Side-chain replacements in a minibinder against an Oscillospiraceae sensory transduction regulator

The target was a sensory transduction regulator from Oscillospiraceae.

Target sequence: MLSSTRQFTDAMDNKGIKYEYKGTTDSGKDVVVLRYTCENISTLTLQFFFDEDCKSVAIRMFDLVKFPESKLPTMLAAINQQNARFRFVKFVIDTNDHTVQAEADVAFRSHDVGDICLEYVSRCINICDDAYPELMKALWG

Starting binder sequence: DEEEREEVRKAKEIAREVKRRVAELLKEGKELSEEEVKRLFNEVARELFGDVKLVVNVIEDSSGEVLVFARFEGGVVIHALGFPIRPQ

Predicted starting complex, target first:
Amino acid sequence: MLSSTRQFTDAMDNKGIKYEYKGTTDSGKDVVVLRYTCENISTLTLQFFFDEDCKSVAIRMFDLVKFPESKLPTMLAAINQQNARFRFVKFVIDTNDHTVQAEADVAFRSHDVGDICLEYVSRCINICDDAYPELMKALWG
Amino acid sequence: DEEEREEVRKAKEIAREVKRRVAELLKEGKELSEEEVKRLFNEVARELFGDVKLVVNVIEDSSGEVLVFARFEGGVVIHALGFPIRPQ
Repeated sequence: MLSSTRQFTDAMDNKGIKYEYKGTTDSGKDVVVLRYTCENISTLTLQFFFDEDCKSVAIRMFDLVKFPESKLPTMLAAINQQNARFRFVKFVIDTNDHTVQAEADVAFRSHDVGDICLEYVSRCINICDDAYPELMKALWG
Repeated sequence: DEEEREEVRKAKEIAREVKRRVAELLKEGKELSEEEVKRLFNEVARELFGDVKLVVNVIEDSSGEVLVFARFEGGVVIHALGFPIRPQ
């Protein structure tokens, strides 16, 4: 377990927050997963990919919305609106599988990893859940 | 399964009522601590569903909003919701 990963898991343990440590990828990244039901999103999964150098983490929320290829222009406009609405977390479309995902990328300097990652747990969940109704309205409305 | 769907339904009803009460307190110029939020969740849970208890964990972000994680004691579904706890 990387030192940055341990700072995050220690911070969550201190708060009683449940998570799953998935271990290390072939590229040396540590993976931590959080999964919750939300007010709007039925299941939201946060994946933290800690870089081997312990200087950053990529946070990914895959498969927020699945949409038909014909809706691509509509969904591009919808995510642009949500990206203008929120800081910290950005929505991106994967054009290969026609899904909307959310992303955050965070840098560290020293022993502040735990507090920063907890901040982003809150921000990622709140922003994704707040944006989700508008993304679904664009898809079906 | 059906039991998990019932946990989600109850959690959403509790969450809705907690958010409503917090919003009223904020309109009165009051604010809540993390411990007051935890107590409010359990108070509402008992009012709505009787003999139930929640395990509640709270993160406060730098903007003064909280993210709350609520689970029924003995349950497996963890419900997450955010709301402000300080007047704006």

All structures and binding changes described here were computational predictions rather than experimental observations.

The first candidate, leucine 67 to lysine with isoleucine 78 to methionine, was predicted to lose on binding against the starting design, which served as the initial template. Binder Leu67 had rested against target Val121, Ser122 and Ile125, whereas lysine reached only Asn126. Met78 kept the backbone pairing with target Thr37. A charge may have suited that partly nonpolar helix face poorly, although the replacements were not separated.

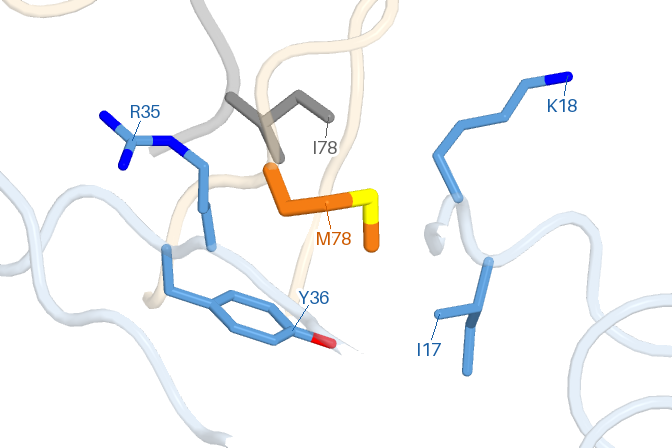
Isoleucine 78 to methionine beside target Ile17, Lys18 and Tyr36, with the old side chain gray, the new one orange and target residues blue. Throughout, dashed lines are the polar contacts of just the one model drawn; the description keeps to bonds found in a majority of the models.

The computed effect of arginine 71 to glutamine on binding was positive. Arg71 had only grazed target Lys18, and glutamine made no steady contact in this comparison, so the benefit may have come from removing a positive charge near another. Binder Arg16 also gained a salt bridge to target Glu39. This candidate became the template.

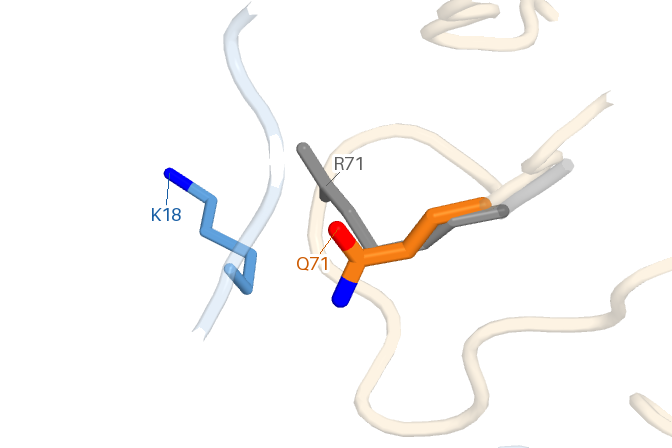
Arginine 71 to glutamine beside target Lys18.

With alanine 80 to valine and proline 84 to threonine, the modelled grip was far looser than before. Ala80, in the binder's third strand, had fitted against target Tyr36 and Ile125 while pairing its backbone with Thr37; Pro84 had no stable contact. The candidate could not be placed reliably on the target. Crowding by the branched valine was plausible, but losing the proline could also have mattered.

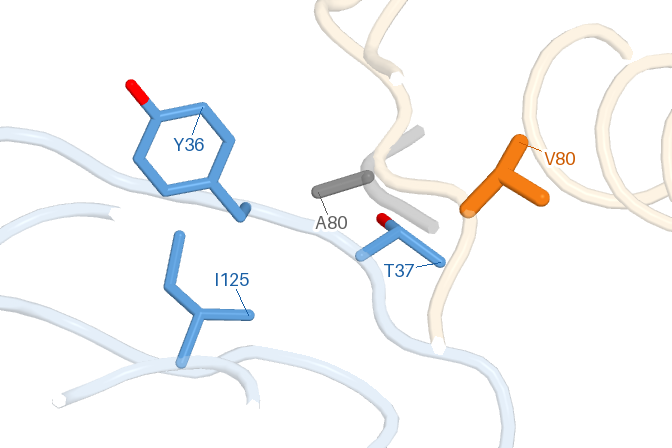
Alanine 80 to valine beside target Tyr36, Thr37 and Ile125.

Introducing phenylalanine 69 to alanine and isoleucine 78 to valine decreased the predicted affinity. Both smaller residues still touched target Tyr36, but position 69 lost target Ile17 and position 78 lost target Lys18. The backbone pairing survived, suggesting that the pair suffered from thinner side-chain packing.

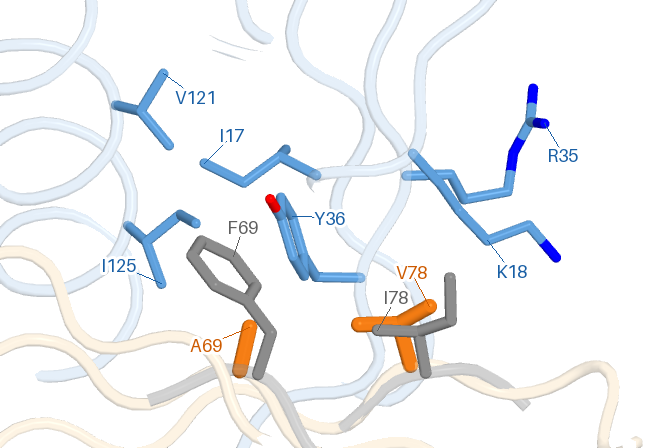
Isoleucine 78 to valine and phenylalanine 69 to alanine beside target Ile17, Lys18 and Tyr36.

Against the template, glycine 82 to alanine was expected to bind less well. Either residue merely brushed target Asn126, and the Arg16 salt bridge to target Glu39 disappeared. The local contacts did not explain the decline.

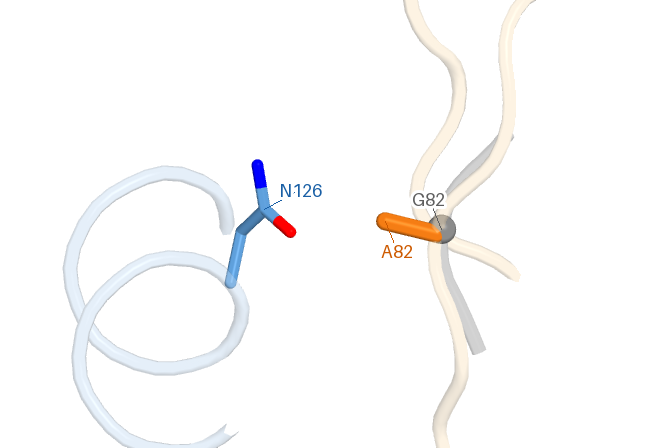
Glycine 82 to alanine beside target Asn126.

The predicted effect of isoleucine 59 to aspartate was strongly negative. Ile59, in the binder's first strand, had occupied a hydrophobic patch formed by target Ile17, Leu118 and Val121. With aspartate, no dependable complex emerged, probably because burying a carboxylate there would strip it of water without supplying a polar partner.

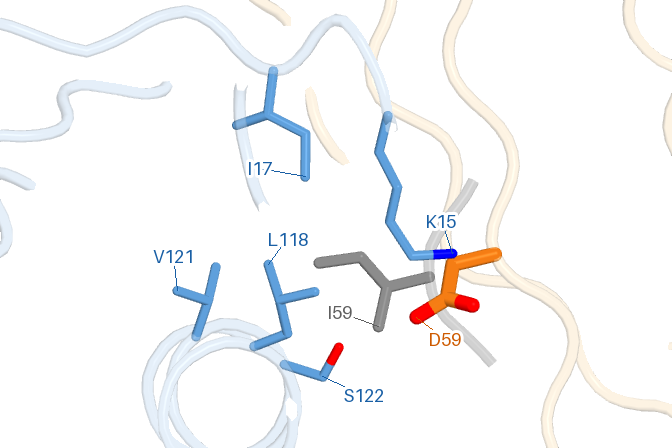
Isoleucine 59 to aspartate beside target Ile17, Leu118 and Val121.

The alanine 80 to asparagine candidate had a much looser computed hold than the template. No convincing arrangement replaced the one in which alanine met target Tyr36, Thr37 and Ile125. This single replacement suggested that the site beside the paired backbones had little room for a larger side chain, consistent with the earlier valine result.

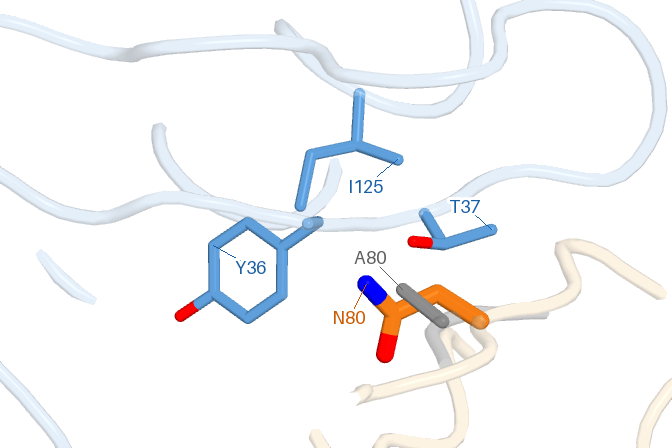
Alanine 80 to asparagine beside target Tyr36, Thr37 and Ile125.

Introducing valine 58 to alanine and aspartate 61 to glutamine lowered the modelled affinity. Position 58 lost its marginal contact with target Lys15. Gln61 removed a like charge near target Glu119 and lay against Ser122, but binder Ile59 lost target Val121, and binder Ser62 lost its backbone hydrogen bond to Glu119. These disturbances may have outweighed any electrostatic relief.

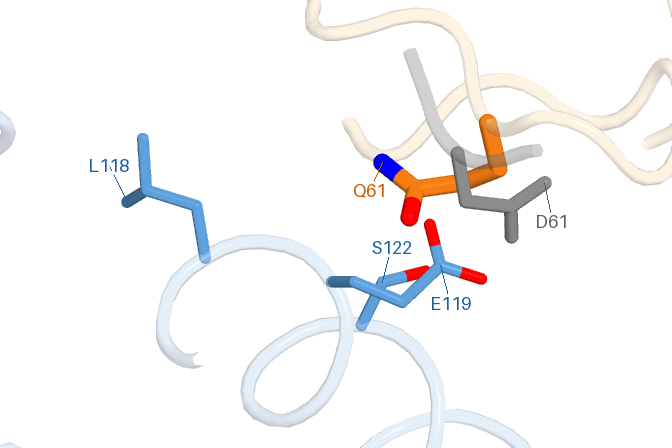
Aspartate 61 to glutamine beside target Leu118, Glu119 and Ser122.

Phenylalanine 69 to asparagine with histidine 79 to tyrosine was predicted to tie with the template, which was retained. Asn69 gave up target Ile17 but hydrogen-bonded to Tyr36. Tyr79 stayed against target Thr37 and Cys38, exchanging the histidine's hydrogen bonds for one to the Glu39 backbone. Gains and losses may have roughly cancelled.

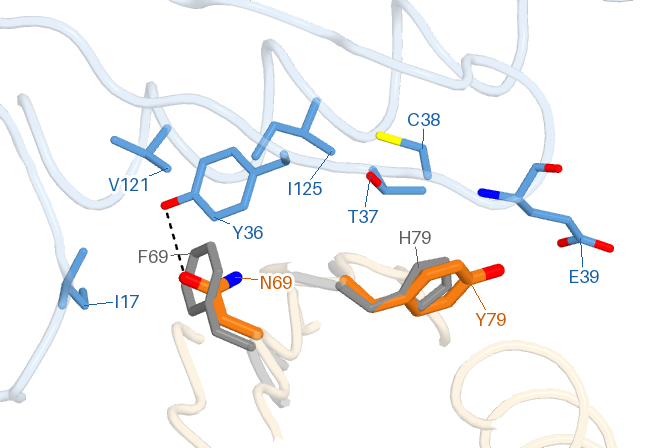
Histidine 79 to tyrosine and phenylalanine 69 to asparagine beside target Tyr36, Thr37, Cys38 and Glu39.

The joint effect of asparagine 57 to glutamate and phenylalanine 69 to alanine on computed binding was strongly negative. Glu57 lay along target Lys15, Gly16 and Ile17 but lacked the asparagine's hydrogen bond to the Gly16 backbone, while Ala69 again lost Ile17. The decline exceeded that of the earlier Ala69 candidate, hinting that this hydrogen bond mattered, though neither replacement was tested alone.

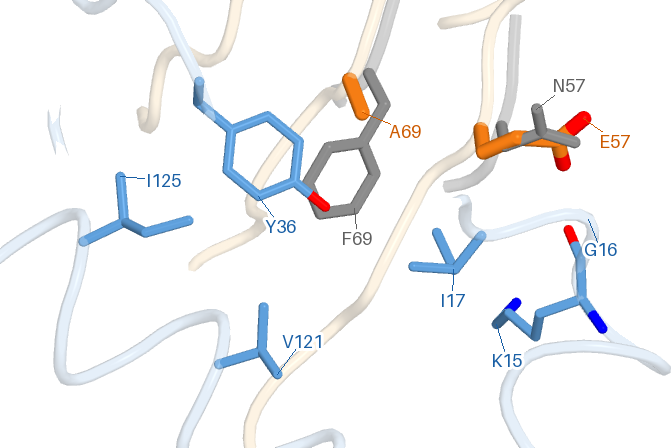
Asparagine 57 to glutamate and phenylalanine 69 to alanine beside target Gly16, Ile17 and Tyr36.

With glutamate 34 to aspartate and asparagine 57 to tryptophan, the predicted grip was far weaker. The shorter Asp34, in the binder's second helix, lost the salt bridge to target Lys15. The bulky Trp57 touched target Ile17 instead of bonding to the Gly16 backbone. Its nonpolar contact apparently compensated poorly for the lost polar interactions.

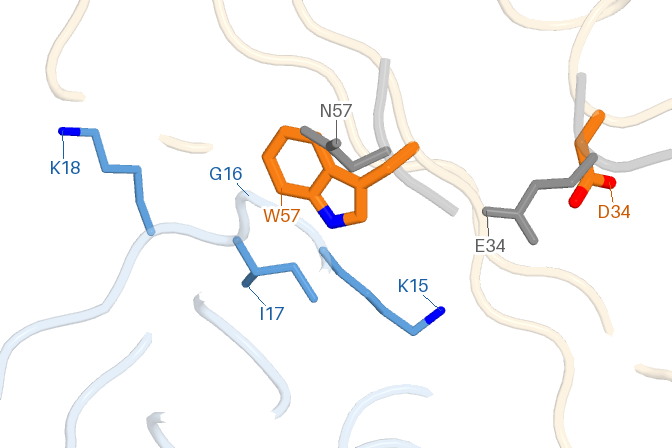
Asparagine 57 to tryptophan and glutamate 34 to aspartate beside target Lys15, Gly16 and Ile17.

Introducing aspartate 61 to asparagine and leucine 67 to threonine greatly increased the predicted affinity. Asn61 removed the negative charge near target Glu119, hydrogen-bonded to Ser122 and leaned on Arg123. Thr67, in the second strand, remained against target Ser122 and Ile125 while adding hydrogen bonds to Ser122 and Asn126. Binder Ser63 also gained a hydrogen bond to target Arg123. Compact, neutral polar residues seemed to suit this partly polar helix face, although the credit could not be divided between them. Both joined Gln71 in the new template.

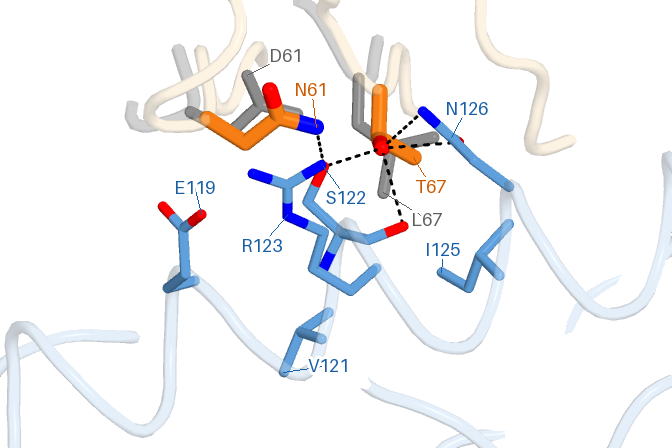
Leucine 67 to threonine and aspartate 61 to asparagine beside target Glu119, Ser122, Arg123 and Asn126.

Against this template, serine 63 to glutamine with threonine 67 to lysine was predicted to lose heavily. Ser63 had bonded to target Arg123, and Thr67 to target Ser122 and Asn126, but the candidate had no reliable bound position. Lysine 67 had now appeared in two losing pairs, suggesting, without proving, that a long cationic chain fitted badly there.

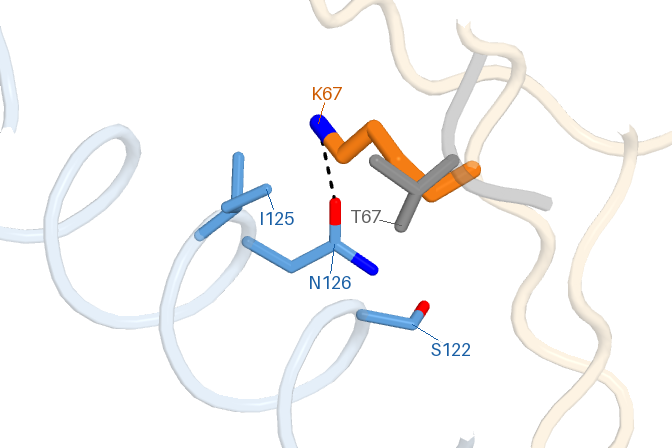
Threonine 67 to lysine beside target Ser122, Ile125 and Asn126.

The modelled effect of alanine 15 to valine with leucine 81 to arginine was sharply negative. Position 15 scarcely met target Glu39 in either form. Arg81 abandoned the leucine's contact with Glu39 for target Asn126 and a salt bridge with Asp130, and binder Lys12 also lost Glu39. The new bridge apparently did not repay the reduced contact with that target loop.

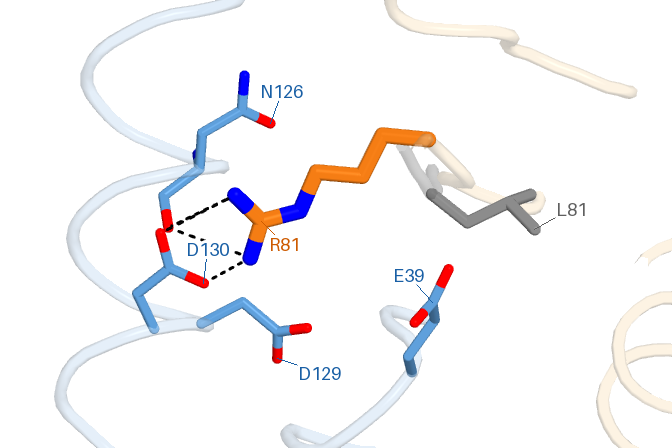
Leucine 81 to arginine beside target Glu39, Asn126 and Asp130, with the old binder laid onto the new pose.

The valine 77 to glutamine candidate held the target far more loosely in the prediction. Val77, in the loop preceding the third strand, had sat against target Thr37, which glutamine hardly reached. Binder Asn57 and Phe69 also lost packing against target Gly16 and Ile17, respectively, so the compact valine may have helped seat the wider interface.

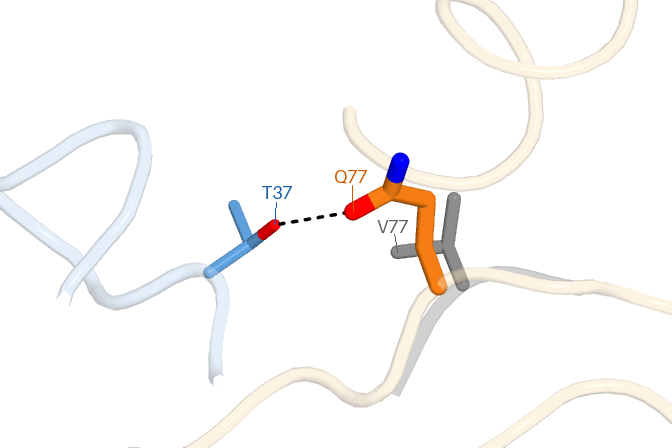
Valine 77 to glutamine beside target Thr37.

Introducing serine 63 to glutamate left the computed affinity about the same, and the replacement was not kept. This loop residue traded a hydrogen bond to target Arg123 for salt bridges with target Arg87 and Arg123. The cost of drawing charged groups out of water may have offset their attraction.

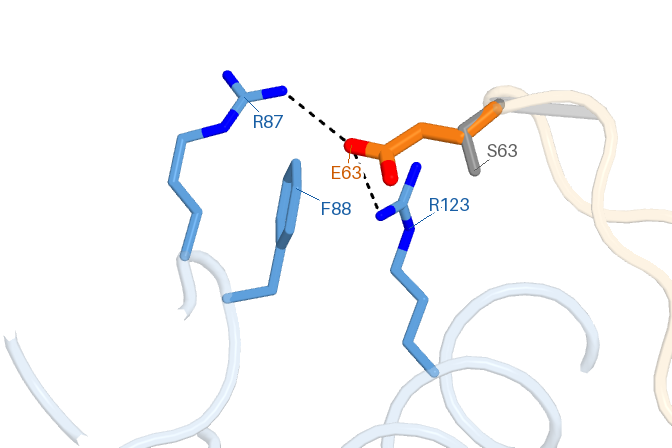
Serine 63 to glutamate beside target Arg87, Phe88 and Arg123.

Lysine 12 to arginine was expected to tie with the template and was not adopted. In the binder's first helix, arginine preserved the charge and the contacts with target Glu39, adding a hydrogen bond to the Cys38 backbone. Either long basic residue appeared adequate.

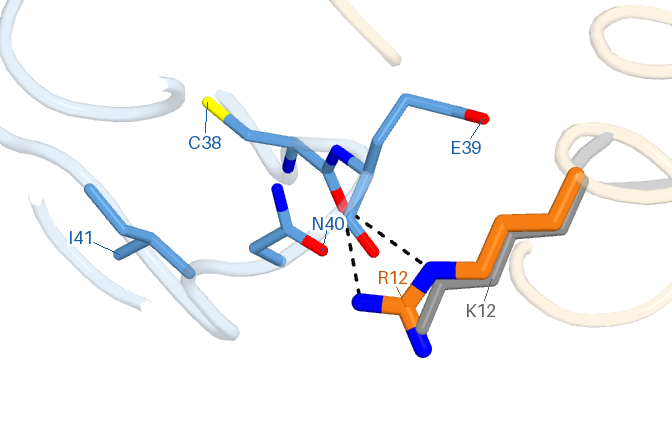
Lysine 12 to arginine beside target Cys38 and Glu39.

The predicted effect of glutamate 34 to aspartate alone was neutral, leaving the template unchanged. The salt bridge to target Lys15 gave way to a glancing contact and thus seemed dispensable. Although the templates differed, this pointed to Trp57 as the main liability in the earlier pair containing Asp34.

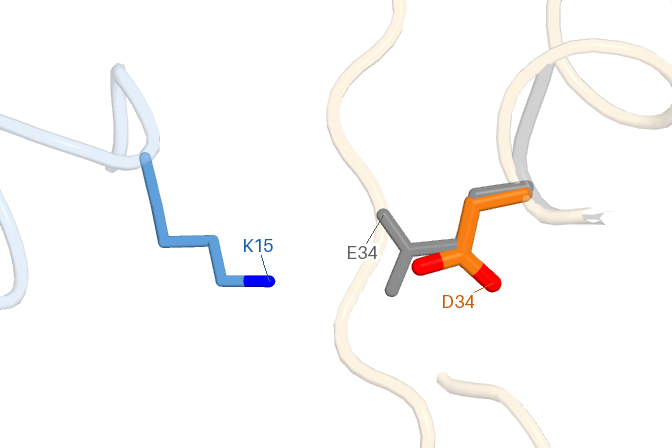
Glutamate 34 to aspartate beside target Lys15.

The best design overall combined arginine 71 to glutamine, aspartate 61 to asparagine and leucine 67 to threonine. It was predicted to bind far better than the starting design, through a confidently modelled interface in which Gln71 hydrogen-bonded to target Lys18.

Final binder sequence: DEEEREEVRKAKEIAREVKRRVAELLKEGKELSEEEVKRLFNEVARELFGDVKLVVNVIENSSGEVTVFAQFEGGVVIHALGFPIRPQ

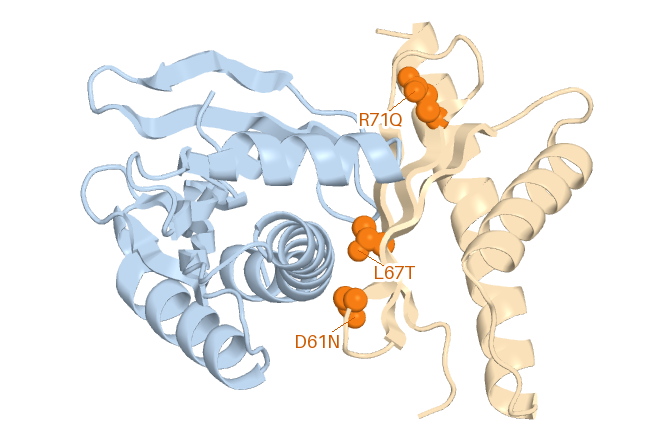
The final complex, with the target pale blue, the binder pale orange and side chains differing from the start as orange spheres.

Taken together, the predictions favored a binder that paired its third strand with target Thr37 through Ile78 and a small Ala80, with compact, nonpolar Val77 alongside and hydrophobic Ile59 covering target Ile17, Leu118 and Val121. Around this core they favored neutral polar residues: Asn57 at the target's Gly16 backbone, Gln71 near Lys18, and Asn61 with Thr67 along the helix bearing Ser122 and Asn126. Binder position 69 appeared to accept phenylalanine or, alongside Tyr79, asparagine, and positions 12, 34 and 63 tolerated the single replacements tried. The predictions disfavored charge at binder position 59, enlargement at 80 or 82 and glutamine at 77. On the weaker evidence of paired replacements, they also disfavored lysine at 67, alanine at 69, arginine at 81 and glutamate or tryptophan at 57.